Side-chain substitutions in a minibinder against a bacterial regulator

The target is a regulator protein from Enterobacteriaceae, possibly a single domain of it. Its site is mostly helical and mixes nonpolar side chains with polar and charged ones.

Target sequence: MEQVITKRRYYDIGLQIEELLYSGVFKAGERLPSERELSERFNTSRTTIREAIIMLELKGVLNVKQGSGIFFVDSTDKLNQKSLMPYSEIGPFELLQARQVIESNITGFAASQISFNELQELKKIIGLQEKAIAAESDKFEDLDHRFHSIIAEATQNRVLIKQAAELWRAVSYRKPPLEET

The starting design is a 64-residue minibinder with two helices: MHELYELYVESRKIEHEKQFMEFVENNPNDPDFQEKLKEAFKDFIDTMIESDLELFEELEKEEE

Modelled complex:
Amino acid sequence: MEQVITKRRYYDIGLQIEELLYSGVFKAGERLPSERELSERFNTSRTTIREAIIMLELKGVLNVKQGSGIFFVDSTDKLNQKSLMPYSEIGPFELLQARQVIESNITGFAASQISFNELQELKKIIGLQEKAIAAESDKFEDLDHRFHSIIAEATQNRVLIKQAAELWRAVSYRKPPLEET
Amino acid sequence: MHELYELYVESRKIEHEKQFMEFVENNPNDPDFQEKLKEAFKDFIDTMIESDLELFEELEKEEE
């Protein structure tokens, strides 16, 4: 936990508002008190409240409708609470395009520094994937993920590793058309 | 049909993965190998896009 984050008033206020929302006092779709009322309730500036509301809107907890107010969003969909764009709104071709741009460069970069041990693990994974195909096993997709994760890790760049992992989560959340039938 | 399509896609993924392994193991000093691997990945994705489009077209015909 970083000390800088806990020192920002808007962040602390945002966490307090979020705790209040999930305490059971509010129902999904319910309108929150105004920014003015919230600033009085939390004894803080309206600027701080506005920043906290923006934070919670980005987290998908609140929805601000200009001219109408601030509304509590039903958060029972745990997979969408942490994303600015719900994975269900991503098209399959958009995802493939993003992989083409991002993962192609990750692959080229990783290849220049991938270790012998990492290569041996990749060989093992390919063998397991061949067995998964022959057995019609549902393990193939997990092995595919592991293969590409090792490549991303070989970059030794945590930003690139994180981006590759995010693309994988989008793949896992968004079912390909074949899985729906 | 869907099962056959999945097997095709999985086979193409393995072929691409083997291509990566072969290139890294046999051509580590090729001055262009990073760019060649990037192009190979892009070509693989283009193949996947084309295959998905063909599958979608077949599914629409079956629905009437």

All structures and outcomes here are computed by a structure prediction model that scores each variant's interface; nothing is measured. Every substitution is in the binder, and each candidate is made from the running best and compared with it.

Problem. How does Y5V+E17T affect the starting design?

Solution. It ranks worse, and the model cannot place it reliably. Binder Tyr5 had no stable contact, whereas Glu17 lay against the target's Ile126 and Phe147, near the like charge of Asp144. Threonine removes that charge but may be too short to cover the nonpolar pair.

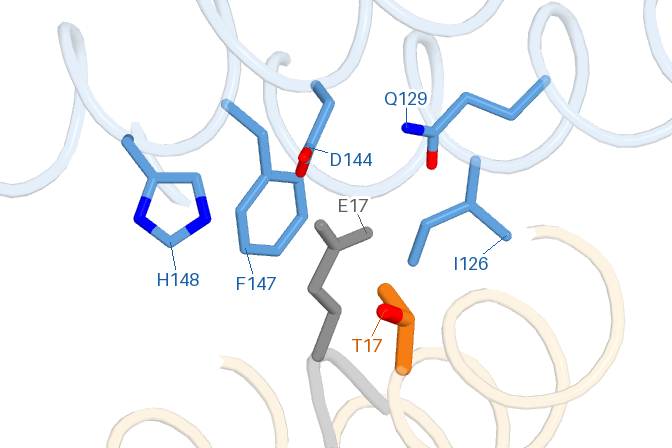
E17T near target Ile126, Asp144 and Phe147, with the old side chain gray, the new one orange and target residues blue. In every panel, a dashed line is a polar contact in that particular model; some don't hold up in repeat predictions, and the text doesn't count them.

Problem. What follows from F33V+L37M+I45M?

Solution. The modelled interface improves, making this the running best. On the second helix, Val33 keeps target Ala111 and adds Ser112, Met37 settles against Ala111, and Met45 adds Arg99 to its partners Leu96 and Gln100. Flexible methionines may fit this surface better than branched side chains, though the three effects cannot be separated.

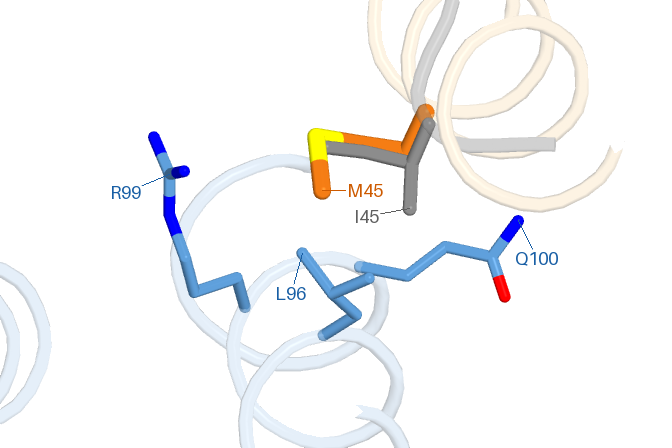
I45M beside target Leu96, Arg99 and Gln100.

Problem. How does V24E+I49V+F56A compare?

Solution. It is far inferior by the score, with no dependable binding geometry. Binder Val24 rested on the target's Ala111 and Leu119, where a charge is probably costly to bury. The other substitutions trim side chains that met target Leu96 and grazed Phe93.

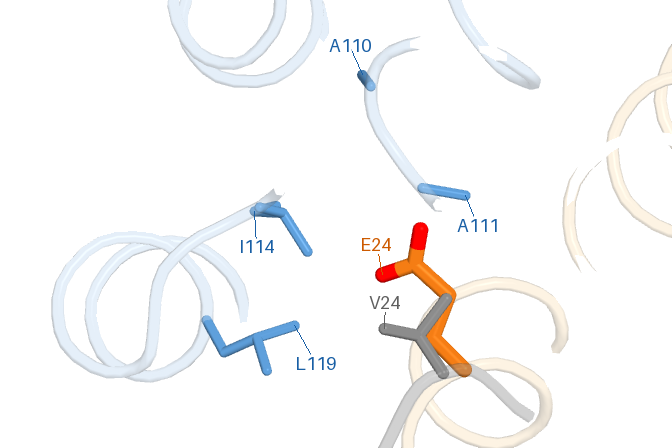
V24E overlaid on the earlier design's pose, near target Ala111, Ile114 and Leu119.

Problem. What does E3Q+E17R+E25F do?

Solution. The ranking is about level, so the running best stays. Arg17 retains target Ile126 and Phe147, hydrogen-bonds to Gln129 and forms a salt bridge with Asp144. Phe25 trades a salt bridge to target Lys123 for contact with Phe116, while Gln3 has no regular partner. Gains and losses may cancel.

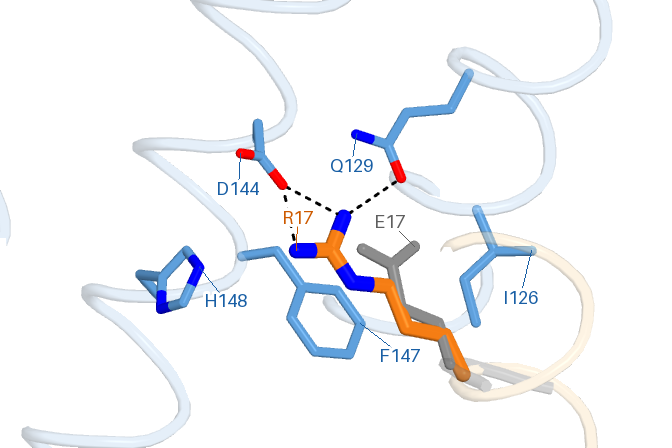
E17R among target Ile126, Gln129, Asp144 and Phe147.

Problem. Where does E17K+F20Y+M45F rank?

Solution. Predicted binding is essentially unchanged, and the candidate is not kept. Lys17 makes the same contacts as arginine did, and Phe45 adds target Glu103. Tyr20 holds target Thr107 and Ile151 but loses Ala111 and Leu122, perhaps because its hydroxyl suits that nonpolar patch poorly. Again, a new salt bridge comes without a net gain.

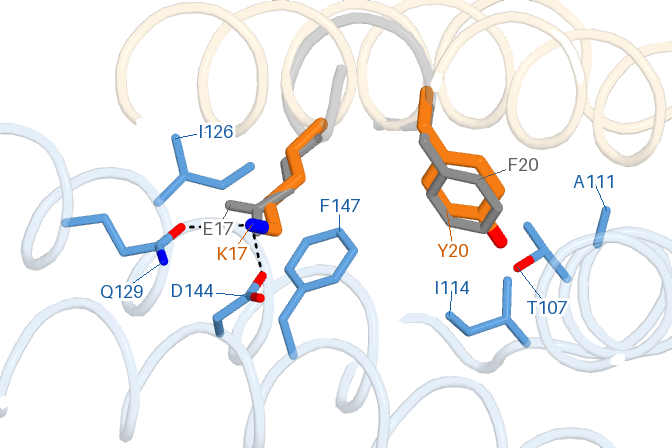
E17K and F20Y with target Thr107, Ala111, Gln129 and Asp144.

Problem. What is the effect of V24W+K42L+L53F?

Solution. The modelled interface deteriorates. Trp24 reaches additional target residues, Ile114 and Ile151, but binder Phe20 loses Ala111, suggesting crowding. Leu42 lacks the backbone hydrogen bond that Lys42 made with target Gln100, and Phe53 loses the leucine's contact with target Phe93.

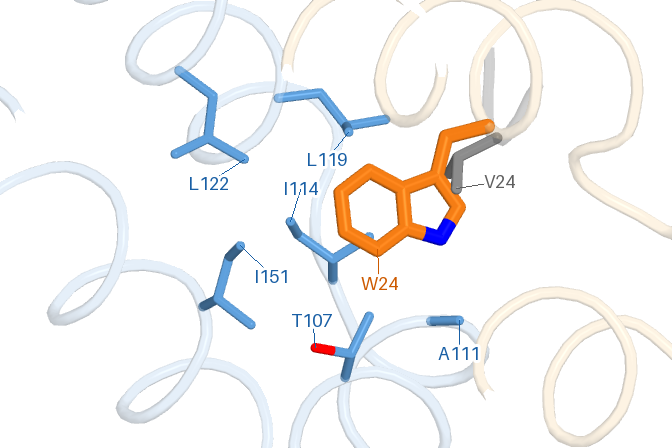
V24W among target Ala111, Ile114, Leu119 and Ile151.

Problem. How does K13R+F41L+D52N fare?

Solution. It ranks far worse, and its placement is uncertain. Binder Phe41 covered the target's Glu103, Ser104 and Thr107, a stretch leucine may fill less well. Arg13 preserves the charge that paired with target Asp144 but changes its shape, and Asp52 only brushed Phe93 and Leu96. No single cause is established.

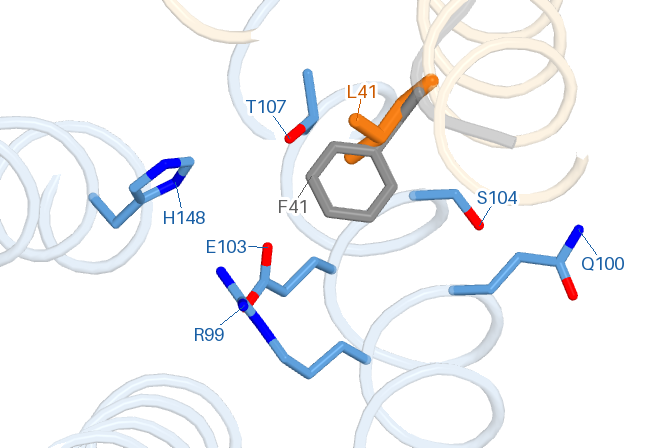
F41L facing target Glu103, Ser104 and Thr107.

Problem. What comes of K38Y+M45W+D46S?

Solution. It is predicted to weaken binding greatly. Tyr38 stays against target Ser104 and Asn105 but loses the hydrogen bond to Asn105. Trp45 exchanges target Leu96 for Glu103, which binder Phe41 no longer touches, so the bulky ring may disturb the packing. Ser46 preserves the hydrogen bond to target Gln100.

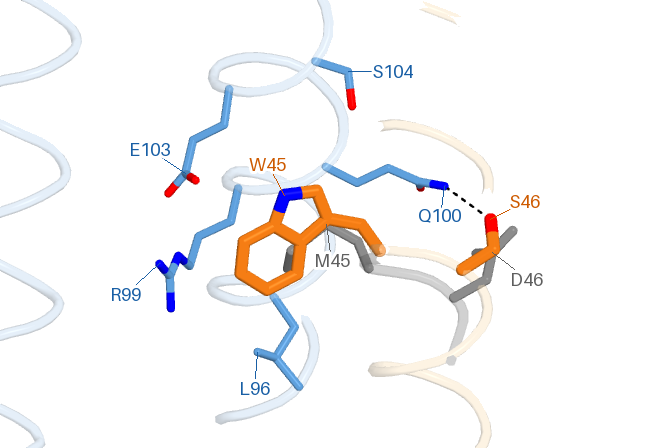
M45W and D46S near target Leu96, Arg99, Gln100 and Glu103.

Problem. How does the model judge F20E+D46F?

Solution. It is far inferior by the score and cannot be positioned with confidence. Glu20 puts a charge where a ring lay among the target's Thr107, Ala111, Leu122 and Ile151. Phe46 cannot make aspartate's side-chain hydrogen bond to target Gln100. Either mismatch could be responsible.

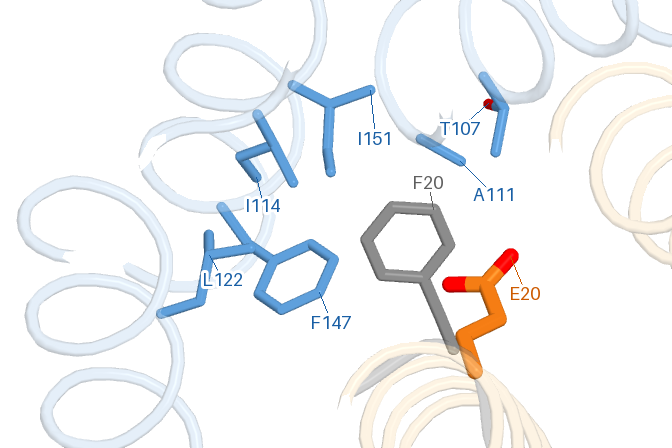
F20E overlaid on the earlier design's pose, near target Thr107, Ala111, Leu122 and Ile151.

Problem. What happens with E3K+I14D+F41G?

Solution. The modelled interface deteriorates sharply, leaving no reliable arrangement. Binder Glu3 had no lasting contact, but Ile14 touched the target's Gln129, Glu130, Ile133 and Phe140. Aspartate there probably sacrifices nonpolar packing and repels Glu130. Gly41 removes an interface ring and may destabilize the second helix.

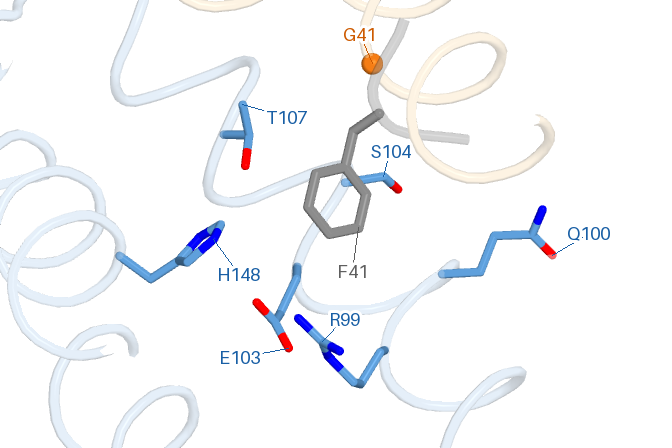
F41G overlaid on the earlier design's pose, opposite target Glu103, Ser104 and Thr107.

Problem. How does H16Y+E63N rank?

Solution. It ranks better and becomes the running best. Neither original residue had a persistent contact. Tyr16, on the first helix, now grazes target Thr107 and His148, while Asn63 remains without a partner. Such light contact does little to explain the gain.

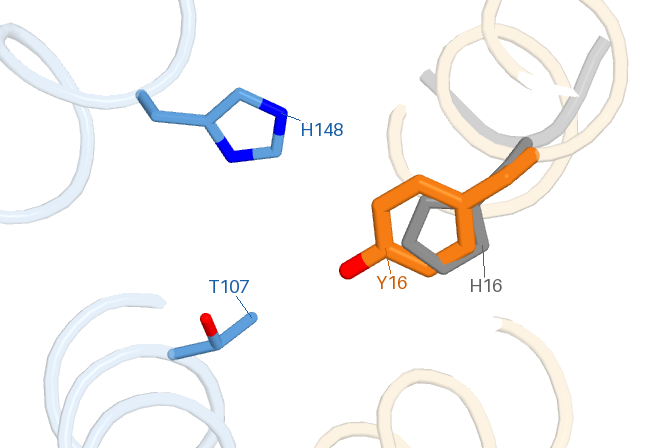
H16Y near target Thr107 and His148, with the old binder overlaid on the new pose.

Problem. What does E17P+E25S+F41A bring?

Solution. It ranks far worse, with no trustworthy placement. Proline probably distorts the first helix where Glu17 met the target's Ile126, Gln129 and Phe147. Ser25 cannot form the salt bridge to target Lys123, and Ala41 removes the ring that covered Arg99, Glu103 and Ser104.

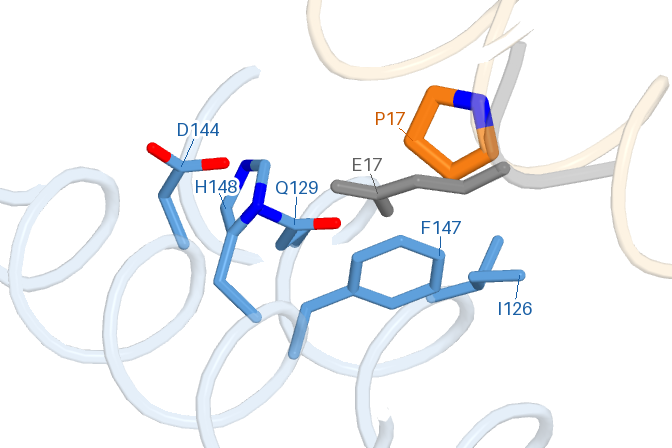
E17P beside target Ile126, Gln129 and Phe147.

Problem. How does K13I+F41L+E60N compare?

Solution. It is inferior by the score. Ile13 keeps target Phe140 but forfeits the salt bridge to Asp144. Leu41 retains target Glu103 and Ser104 but loses Arg99, consistent with a side chain too small for the space. Asn60's new contact with target Thr47 apparently does not compensate.

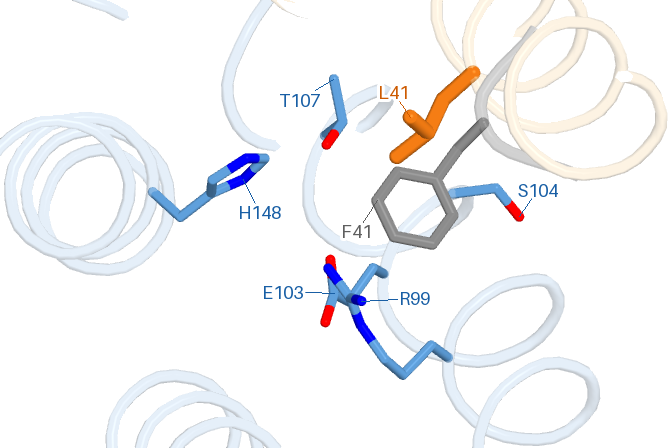
F41L near target Arg99, Glu103 and Ser104.

Problem. What results from E39Q+F41L+D46P?

Solution. Binding is predicted to weaken greatly, and the geometry is unresolved. Binder Glu39 had no stable partner. Leu41 again replaces the ring, while Pro46 removes the side chain that hydrogen-bonded to target Gln100 and probably kinks the second helix.

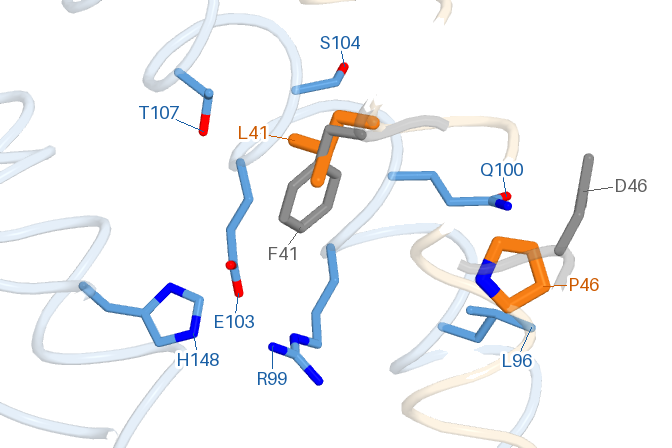
F41L and D46P opposite target Arg99, Gln100, Glu103 and Ser104.

Problem. How does M21V+F44Y+D52T fare?

Solution. It is superior by the score and becomes the running best. Val21 keeps target Leu122 and Lys123, giving up Leu119 and Ile126 for Phe147. Tyr44 lightly touches target His148. Thr52 leaves target Met55 and a salt bridge with Lys59 to rest on Phe93, while binder Met48 gains target Leu96 and Ile49 gains Phe93. Better seating on this nonpolar patch may explain the improvement, though no substitution is isolated.

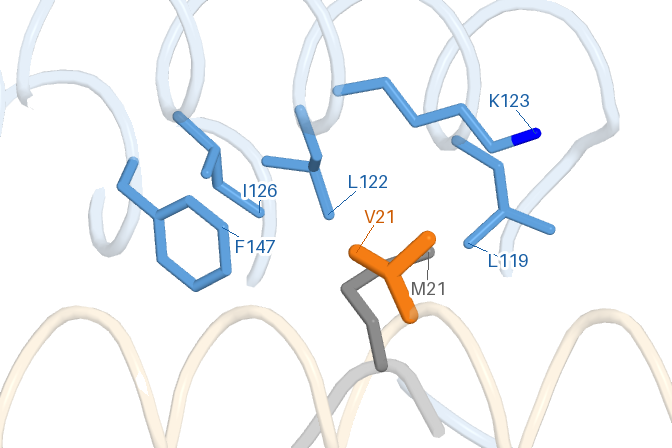
M21V among target Leu122, Lys123 and Phe147.

The overall best design carries H16Y+M21V+F33V+L37M+F44Y+I45M+D52T+E63N. It ranks far better than the start, and its predicted interface is confident.

Final sequence: MHELYELYVESRKIEYEKQFVEFVENNPNDPDVQEKMKEAFKDYMDTMIESTLELFEELEKENE

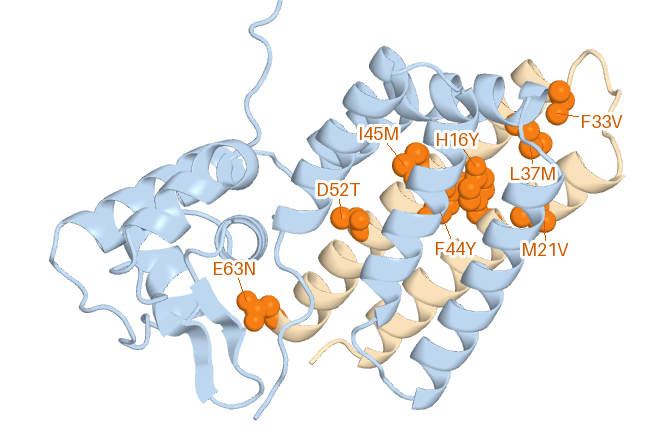
The final complex, with the target pale blue, the binder pale orange and side chains that differ from the start as orange spheres.

The predictions favor nonpolar packing from both binder helices, although every inference rests on combined substitutions. On the first helix, they favor Ile14 against target Phe140, Phe20 against Leu122 and Ile151, and compact valines at 21 and 24. Position 17 accepts a long side chain of either charge over target Ile126 and Phe147. On the second helix, they favor Val33 and Met37 at target Ala111, Met45 at Arg99 and Gln100, and uncharged residues at 49, 52, 53 and 56 around Phe93. Binder Phe41 appears especially important, since every candidate that shrinks it ranks worse.

The favored polar contacts join binder Lys13 to target Asp144, Lys38 to Asn105, and Lys42 and Asp46 to Gln100. The predictions argue against acidic residues at binder positions 14, 20 and 24, tryptophan at 24 or 45, and proline or glycine within the contacting helices.